# A nanobody against a bacterial YlxP-like protein

The target was a YlxP-like protein from bacteria, possibly a single domain of the full protein. Its site lay along a strand near the C-terminus and took in the neighbouring helix and loop.

Target sequence: MKNNTCIIGSLVFEIEIPDAFSLKEKRRVLNSLKTKIKNKFNVSISEIGEKDIWNRSVLAVVTVSDSRNFVDEILQKVVNFFENFAYINILSIREEIL

Starting nanobody (VHH) sequence: QVQLQESGGGLVQAGSSLRLACAATGSVFSISSIGWYRQAPGKQRGMVAIISSDGSTTYADSVKGRFTISRDNAKNTVYLQMNSLKPEDTATYYCHAKIDNYDPGVSERFYYWGQGTQVTVSS

Folding the sequences together gives this model.
């Protein structure tokens, strides 16, 4: 049986959205962020926590490849994108590579 | 956990100097980088100066040659010496710290912000 390499990379971001004072304002910022991430990177992204809090969110990003280096590159680029996205403050990032 | 307290802001005339301090408490041994960001009304938050745990420094182009970041490890305090201040340097200055924890297969990064200190430079 042939061995198939499957490397799964994940990021979990805890963020603040300091200028959001409603869930509607939060969703506008998050939808912009998610759309830009999906357009630039081959990843899946979803809000997984703090959905009912105006100025906080937990976002998960996942990618898969047969190359550990390729996964590392994509995750690093996604982190850089979040760090340069002006409407949010990052509180924490948890990265796992399986 | 890390707490950051800024001090040293104020109102000064153009050409003057100020020294900002950021005192860190808590899990300070784990800090991988610490430094300063600033935000003026109507502008985006931007990096000013960062010092890493290995002592290396990074500066925004707009402050190179005028600002110096330094660290006193005995006091767990980072300083920003700001010389030749310009009205364009007017902003709220925030201390920012990053903690990196690396385990096999798992990496965690934590970001901490101070409450900010105001620097106003009049012409």
């Amino acid at each position: 049986m042939k061995n198939n390499t499957c490397i799964i990379g994940s990021l979990v971001f805890e963020i603040e959205i300091p200028d959001a004072f409603s869930l509607k304002e939060k969703r506008r910022v998050l939808n912009s962020l998610k759309t830009k991430i999906k357009n630039k990177f081959n990843v899946s992204i979803s809000e997984i926590g703090e959905k009912d809090i105006w100025n906080r969110s937990v976002l998960a990003v996942v990618t898969v490849s047969d190359s550990r280096n390729f996964v590392d590159e994509i995750l690093q680029k996604v982190v850089n994108f979040f760090e340069n996205f002006a409407y949010i403050n990052i509180l924490s990032i948890r990265e796992e590579i399986l | 956990q890390v707490q950051l307290q800024e001090s040293g802001g104020g109102l000064v005339q153009a050409g003057s100097s100020l020294r900002l301090a950021c005192a860190a408490t808590g899990s300070v041994f784990s800090i991988s980088s610490i430094g300063w960001y600033r935000q003026a009304p109507g502008k985006q938050r931007g990096m000013v100066a960062i010092i890493s745990s290995d002592g290396s420094t990074t500066y925004a182009d707009s402050v190179k040659g005028r600002f110096t970041i330094s660290r006193d490890n005995a006091k767990n305090t980072v300083y920003l010496q700001m010389n030749s201040l310009k009205p364009e340097d007017t902003a709220t200055y925030y201390c920012h710290a990053k903690i990196d924890n690396y385990d096999p297969g798992v990496s965690e990064r934590f970001y901490y912000w101070g409450q900010g200190t105001q620097v106003t430079v009049s012409s």

Numbering is sequential along each chain, rather than by an antibody scheme. Nothing was measured: the structures were computed, and every verdict on binding reflects how a structure prediction model rated the interface.

At the start, the binder's CDR3 ran alongside the target strand. Its G105, S107, R109 and Y111 made backbone hydrogen bonds with the target's I97, E95, I93 and L91, respectively, while framework Q44 rested on the target's A86. Each variant was made from the incumbent, the best design so far, and compared with it. All changes were to the binder, and the contact partners named belong to the target.

## S107M, E108D and Y111S

S107 had paired with the backbone of E95, and E108 had formed a salt bridge with R94. Y111 had lain against I90, L91 and I93 and hydrogen-bonded to E83. The variant was predicted to bind far worse, and no reliable pose emerged. Serine could neither cover that hydrophobic patch nor easily reach E83, a plausible cause, though the other changes may have contributed.

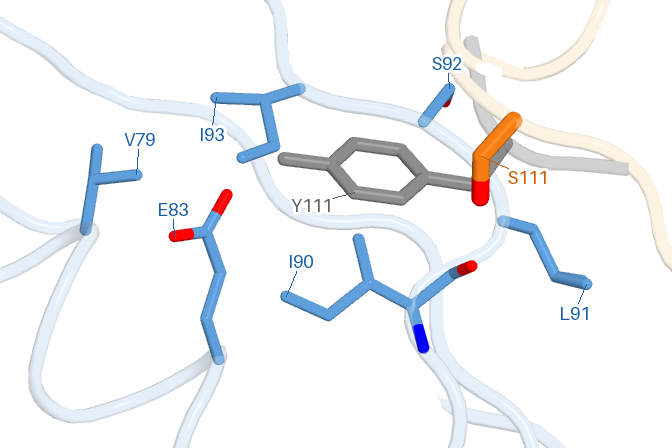
Y111S laid onto the incumbent's pose, with the old side chain gray, the new one orange, and target residues including E83, I90 and I93 blue. Dashes in these pictures mark polar contacts in a single prediction; some don't hold up in repeat predictions, and the text doesn't count them.

## G105Y and E108I

G105 had bonded to I97 through its backbone, and E108 had leaned on R94, pairing with its charge. This variant came out behind in the prediction, with its placement uncertain. A bulky ring replaced a flexible glycine as the salt bridge was removed, and the two effects could not be separated.

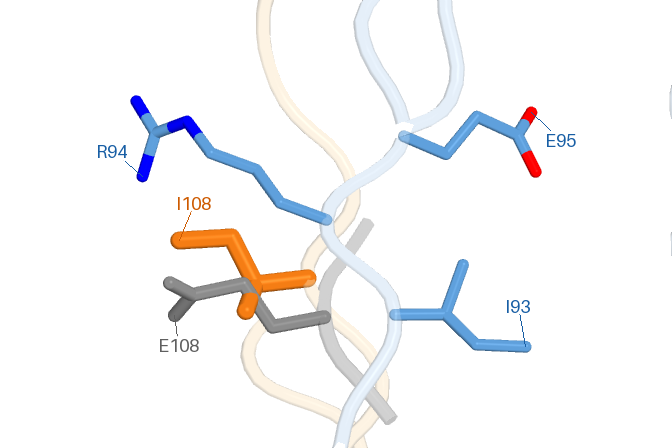
E108I beside the target's I93, R94 and E95.

## G105Q and R109V

Besides the bond from G105 to I97, this pair involved R109, which had both backbone and packing contacts with I93. The result was inferior by the score and lacked a dependable pose. Valine suits strands, but it probably could not replace arginine's reach and charge.

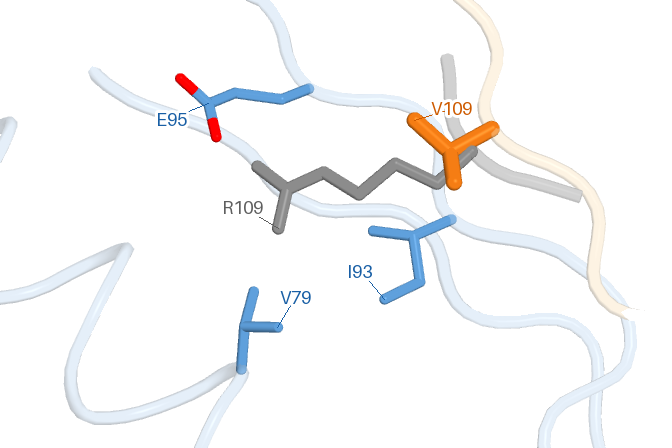
R109V on the incumbent's pose, near the target's V79, I93 and E95.

## V106L, R109K, F110E and Y111E

V106 had touched R94 and E96, R109 had held I93, F110 had covered S92, and Y111 had bridged the strand and E83. Predicted binding fell sharply, and the model could not settle on a complex. Two aromatic rings had become acids, one beside the acidic E83, so lost packing and charge repulsion were both likely.

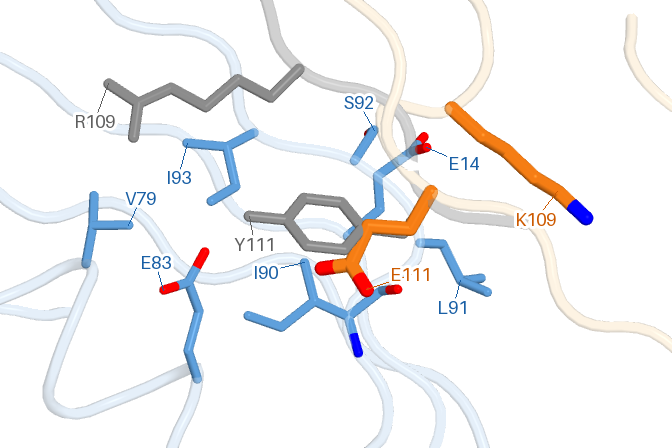
Y111E and R109K on the incumbent's pose, with target residues including E83, I90 and I93.

## G105S, V106S, R109N and Y111F

G105, R109 and Y111 had supplied backbone bonds, V106 had rested on R94 and E96, and the Y111 side chain had reached E83. The variant finished far behind in the prediction, with no trustworthy pose. Phenylalanine kept the ring but lacked the hydroxyl for E83, while the smaller residues at 106 and 109 presumably offered less packing.

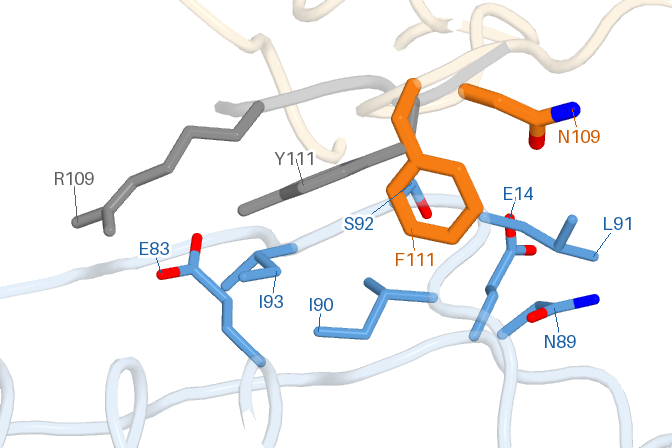
Y111F and R109N on the incumbent's pose, near the target's E83, I90 and I93.

## G105Q, S107T and E108N

G105 and S107 had paired with I97 and E95, and E108 with the charge of R94. The variant was about level by the score, so the incumbent stayed. Both backbone bonds survived, N108 still lay against R94 without a salt bridge, and Y111 gained packing on E83. The salt bridge therefore looked dispensable. Since G105Q was tolerated here, R109V became the likelier cause of the earlier setback they shared.

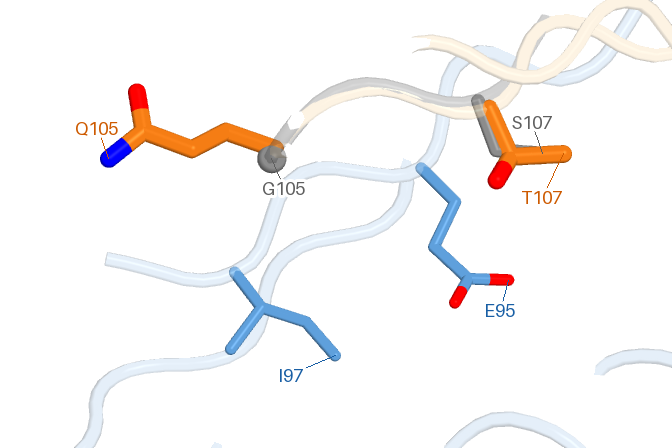
S107T and G105Q beside the target's E95 and I97.

## G105S, E108T, R109Y and F110L

The original residues had contacted I97, R94, I93 and S92, in that order. The variant was far inferior by the score, and its position on the target was unresolved. Because 105 and 108 had just accepted substitutions, suspicion fell more on the other two changes, particularly the exchange of a flexible, positive arginine for a rigid ring.

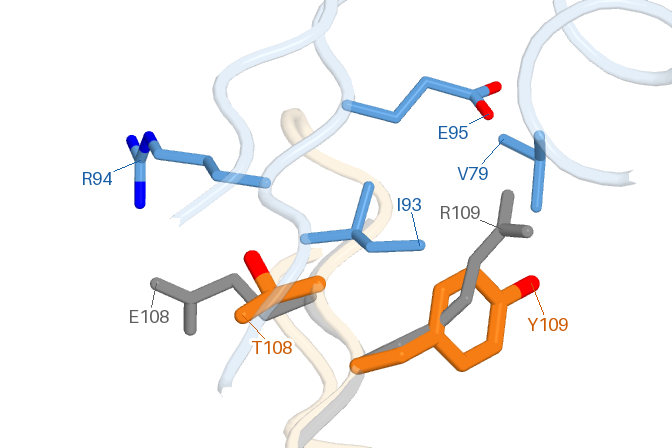
R109Y and E108T on the incumbent's pose, with the target's V79, I93, R94 and E95.

## G105Y, S107N, E108Y and Y111H

G105 and S107 had made backbone bonds to I97 and E95, E108 had engaged R94, and Y111 had contacted E83, I90, L91 and I93. Much weaker binding was predicted, without a credible pose. Histidine, shorter and more polar than tyrosine, may have suited the hydrophobic patch poorly, although any of the four changes could have mattered.

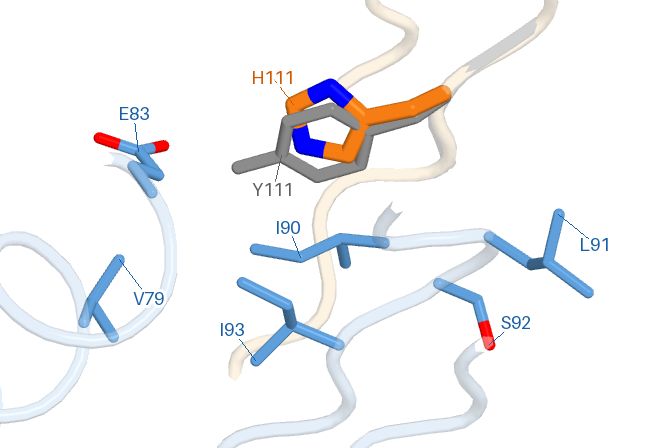
Y111H on the incumbent's pose, among the target's E83, I90, L91 and I93.

## G105N and Y111R

G105 had bonded to I97, while Y111 had combined hydrophobic packing with a hydrogen bond to E83. The pair came out behind in the prediction and gave no firm pose. Arginine could in principle pair with E83, but it may have been a poor substitute for a ring against I90 and I93.

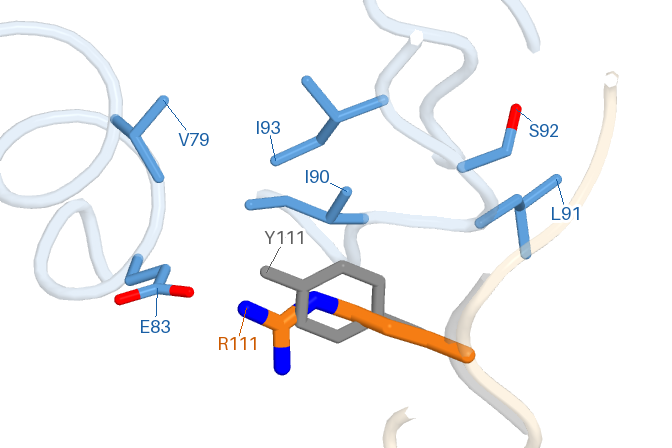
Y111R on the incumbent's pose, near the target's E83, I90 and I93.

## K98H and F110L

K98, earlier in CDR3, had only grazed E83, and F110 had lain over S92. This variant was predicted to bind worse, with its docking left in doubt. Histidine is mostly uncharged at neutral pH, so a helpful attraction to E83 may have been lost, though the smaller side chain at 110 could not be excluded.

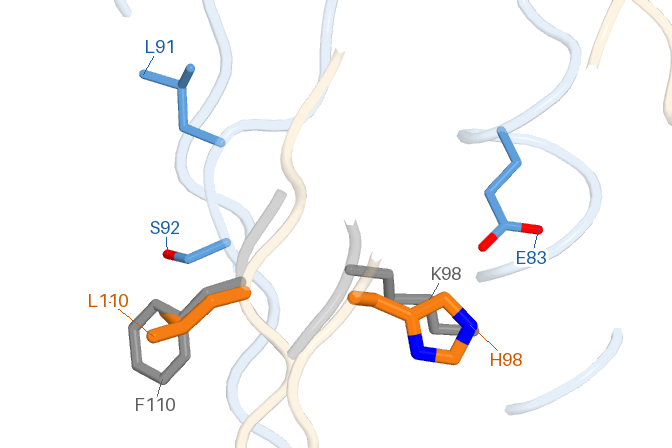
F110L and K98H with the target's E83, L91 and S92.

## G105K, V106N, S107Y and Y111F

The first three positions had met the strand between R94 and I97, and Y111 had hydrogen-bonded to E83. The score placed the variant below the incumbent, and no convincing complex formed. As in the earlier variant carrying Y111F, the hydroxyl was lost just as 106 turned polar, so either could have been responsible.

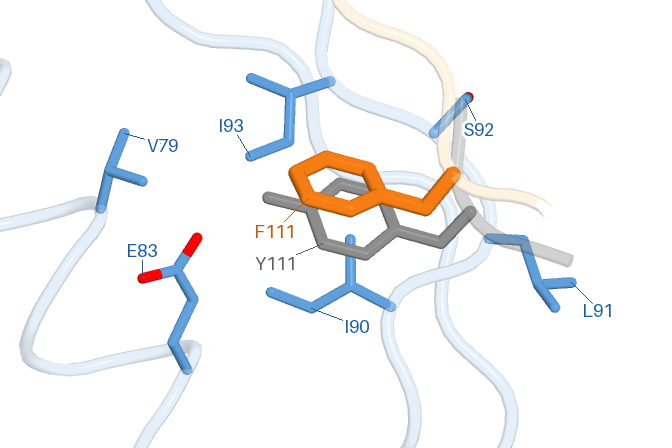
Y111F among the target's V79, E83, I90 and I93.

## V106I, S107F and F110L

V106 had packed against R94 and E96, S107 had bonded to the backbone of E95, and F110 had touched S92. The variant was predicted to bind better and became the incumbent, carrying all three changes forward.

I106 and L110 kept their predecessors' partners, while F107 retained the backbone bond and added packing against E95. Elsewhere, Y111 gained packing on E83, G105 lost its bond to I97, and R109 gave up packing on I93 and now formed a salt bridge with E83. Larger hydrophobic groups at 106 and 107 may have better covered the carbon stems of the target's charged side chains, though no single change could be credited. The acceptance of leucine at 110 also pointed back to K98H as the liability in their earlier pairing.

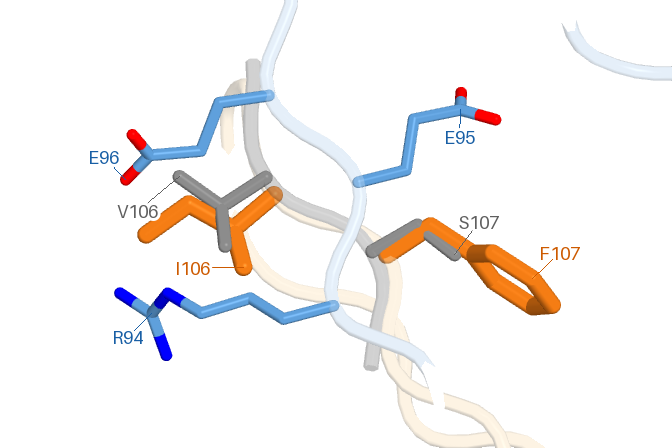
V106I and S107F against the target's R94, E95 and E96.

## E108L and Y111S

In the new incumbent, E108 still paired with R94, and Y111 lay against E83, I90, L91 and I93. This combination fell far behind in the prediction, leaving no reliable pose. Position 108 had already given up its charge harmlessly once, so removal of the tyrosine was the more probable cause.

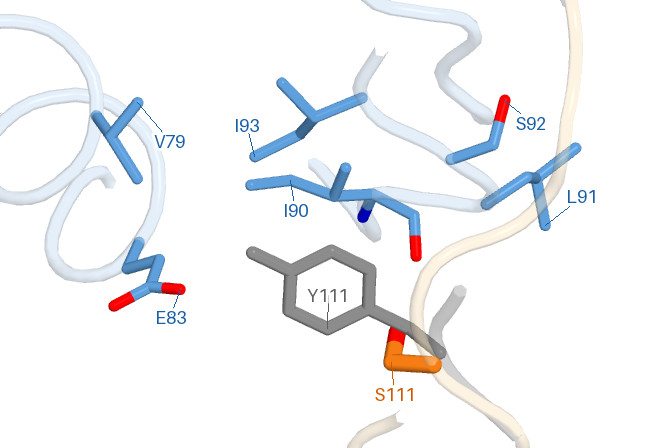
Y111S on the incumbent's pose, with the target's E83, I90, L91 and I93.

## F107Y and R109K

F107 had packed against E95, and R109 had bonded to the backbone of I93 and formed a salt bridge with E83. Conservative as the changes were, the variant was predicted to bind much worse and could not be placed with confidence. Lysine kept the charge but lacked arginine's broad hydrogen-bonding head, which suggested that charge alone was insufficient. The added hydroxyl at 107 remained another possible cause.

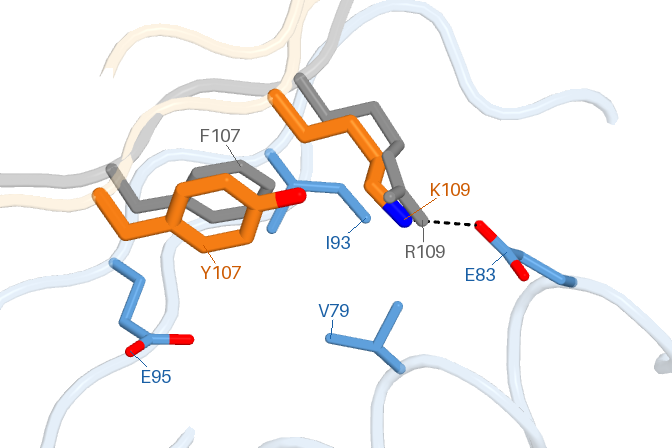
R109K and F107Y near the target's V79, E83, I93 and E95.

## I106Y, F107N, R109M and Y111N

I106 and F107 had covered R94, E95 and E96, while R109 and Y111 had each linked the strand to E83. The outcome was far inferior by the score, with no settled pose. Methionine offered length without charge, and asparagine polarity without a ring, so both links to the helix were probably weakened.

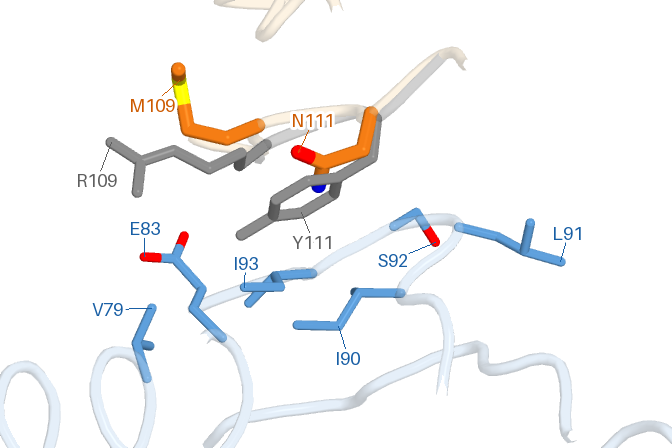
Y111N and R109M on the incumbent's pose, near the target's V79, E83, I90 and I93.

## G105R, I106L and R109E

G105 had only brushed E95, E96 and I97, I106 had rested on R94 and E96, and R109 had paired with E83. The prediction put this variant far behind and yielded no dependable complex. Reversing the charge at 109 would have set an acid near E83, making repulsion a likely contributor.

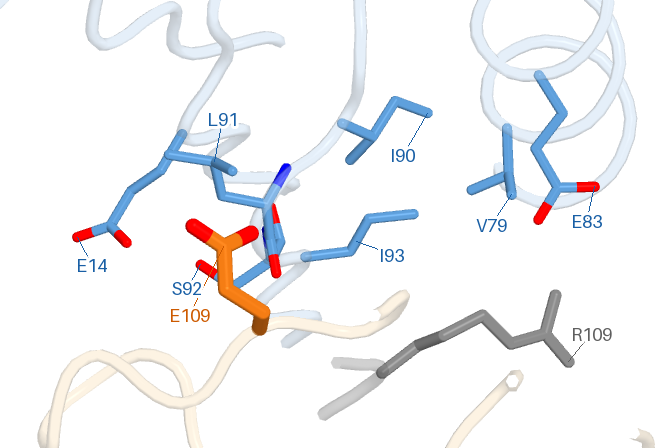
R109E on the incumbent's pose, with target residues including E14, E83 and I93.

## I99L and N101Y

Neither of these CDR3 residues had made a persistent contact with the target. The variant proved superior by the score, and both changes passed into the new incumbent. L99 and Y101 made no lasting contact either, but G105 recovered its backbone bond to I97. Direct contacts did not explain the gain, which may have come from the shape of the loop.

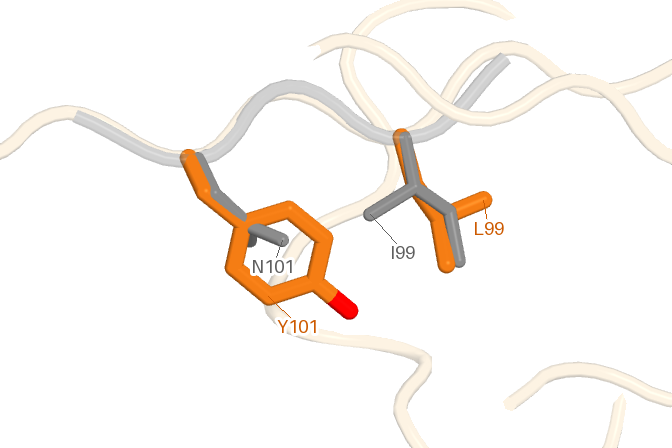
I99L and N101Y, with no target residue close enough to be drawn.

## I106V, F107S, R109Q and Y111W

I106 and F107 had packed along R94 to E96, and R109 and Y111 had each engaged both E83 and the strand. Binding was predicted to be far poorer, and the pose was indeterminate. Besides undoing two adopted changes, the variant removed the charge at 109 and put a larger ring without a hydroxyl at 111, probably compromising both contacts with E83.

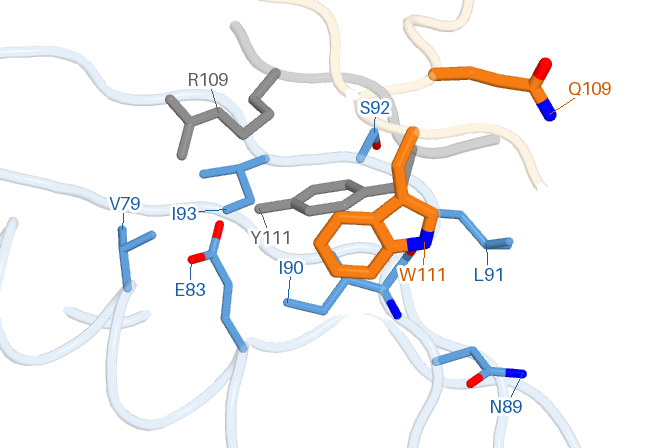
Y111W and R109Q on the incumbent's pose, among the target's V79, E83, I90 and I93.

## F29S, D100E, D103E and E108I

F29 in CDR1, and D100 and D103 in CDR3, had no steady contact with the target, whereas E108 had a salt bridge with R94. The variant came out far ahead in the prediction, and all four changes were kept.

S29, E100 and E103 still made no regular contact, and I108 only skimmed I93 and R94. R109, however, now packed against V79 and I93 and switched its salt bridge from E83 to E95, while G105 again lost its bond to I97. A better-seated arginine may explain the gain, perhaps helped by isoleucine's preference for strands. Yet E108I had also appeared in a losing variant, with G105Y, and could not be credited alone.

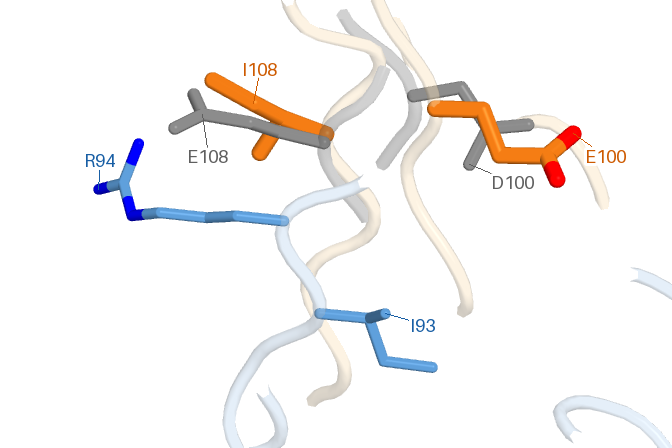
E108I and D100E, with the target's I93 and R94.

## The resulting design

That variant was the best overall, with a confidently modelled interface and far better predicted binding than the start. It carried F29S, I99L, D100E, N101Y, D103E, V106I, S107F, E108I and F110L.

Final sequence: QVQLQESGGGLVQAGSSLRLACAATGSVSSISSIGWYRQAPGKQRGMVAIISSDGSTTYADSVKGRFTISRDNAKNTVYLQMNSLKPEDTATYYCHAKLEYYEPGIFIRLYYWGQGTQVTVSS

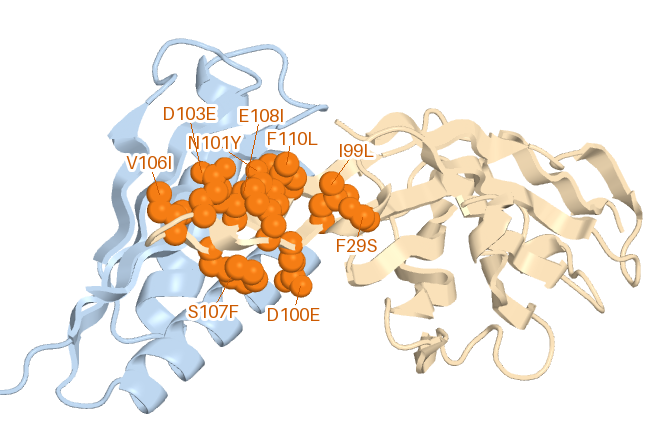
The whole final complex, with the target pale blue, the binder pale orange and the side chains that differ from the start as orange spheres.

## What the target wants from a binder

The predictions favored a CDR3 paired along the target strand, with backbone bonds from binder positions 107, 109 and 111 to the target's E95, I93 and L91. At 111 they favored tyrosine, whose ring lay against the target's I90 and I93 and which hydrogen-bonded to E83. At 109 they favored arginine, which packed against the target's V79 and I93, hydrogen-bonded to Q76 and paired with E95. Every variant that replaced either residue fell behind, even with phenylalanine or lysine, although each also carried other changes.

Around this core, the preferred design had hydrophobic side chains: isoleucine at 106 over the target's R94 and E96, phenylalanine at 107 against E95, and leucine at 110 on S92. The binder's K98 added a salt bridge to the target's E83, and framework Q44 and R45 hydrogen-bonded to the target's Y87 and N89. Neither the salt bridge from 108 nor the backbone bond from 105 was required, and positions away from the interface were worth varying. The predictions argued against acidic or small polar residues at 109 and 111, and against assuming that a similar side chain would serve at either.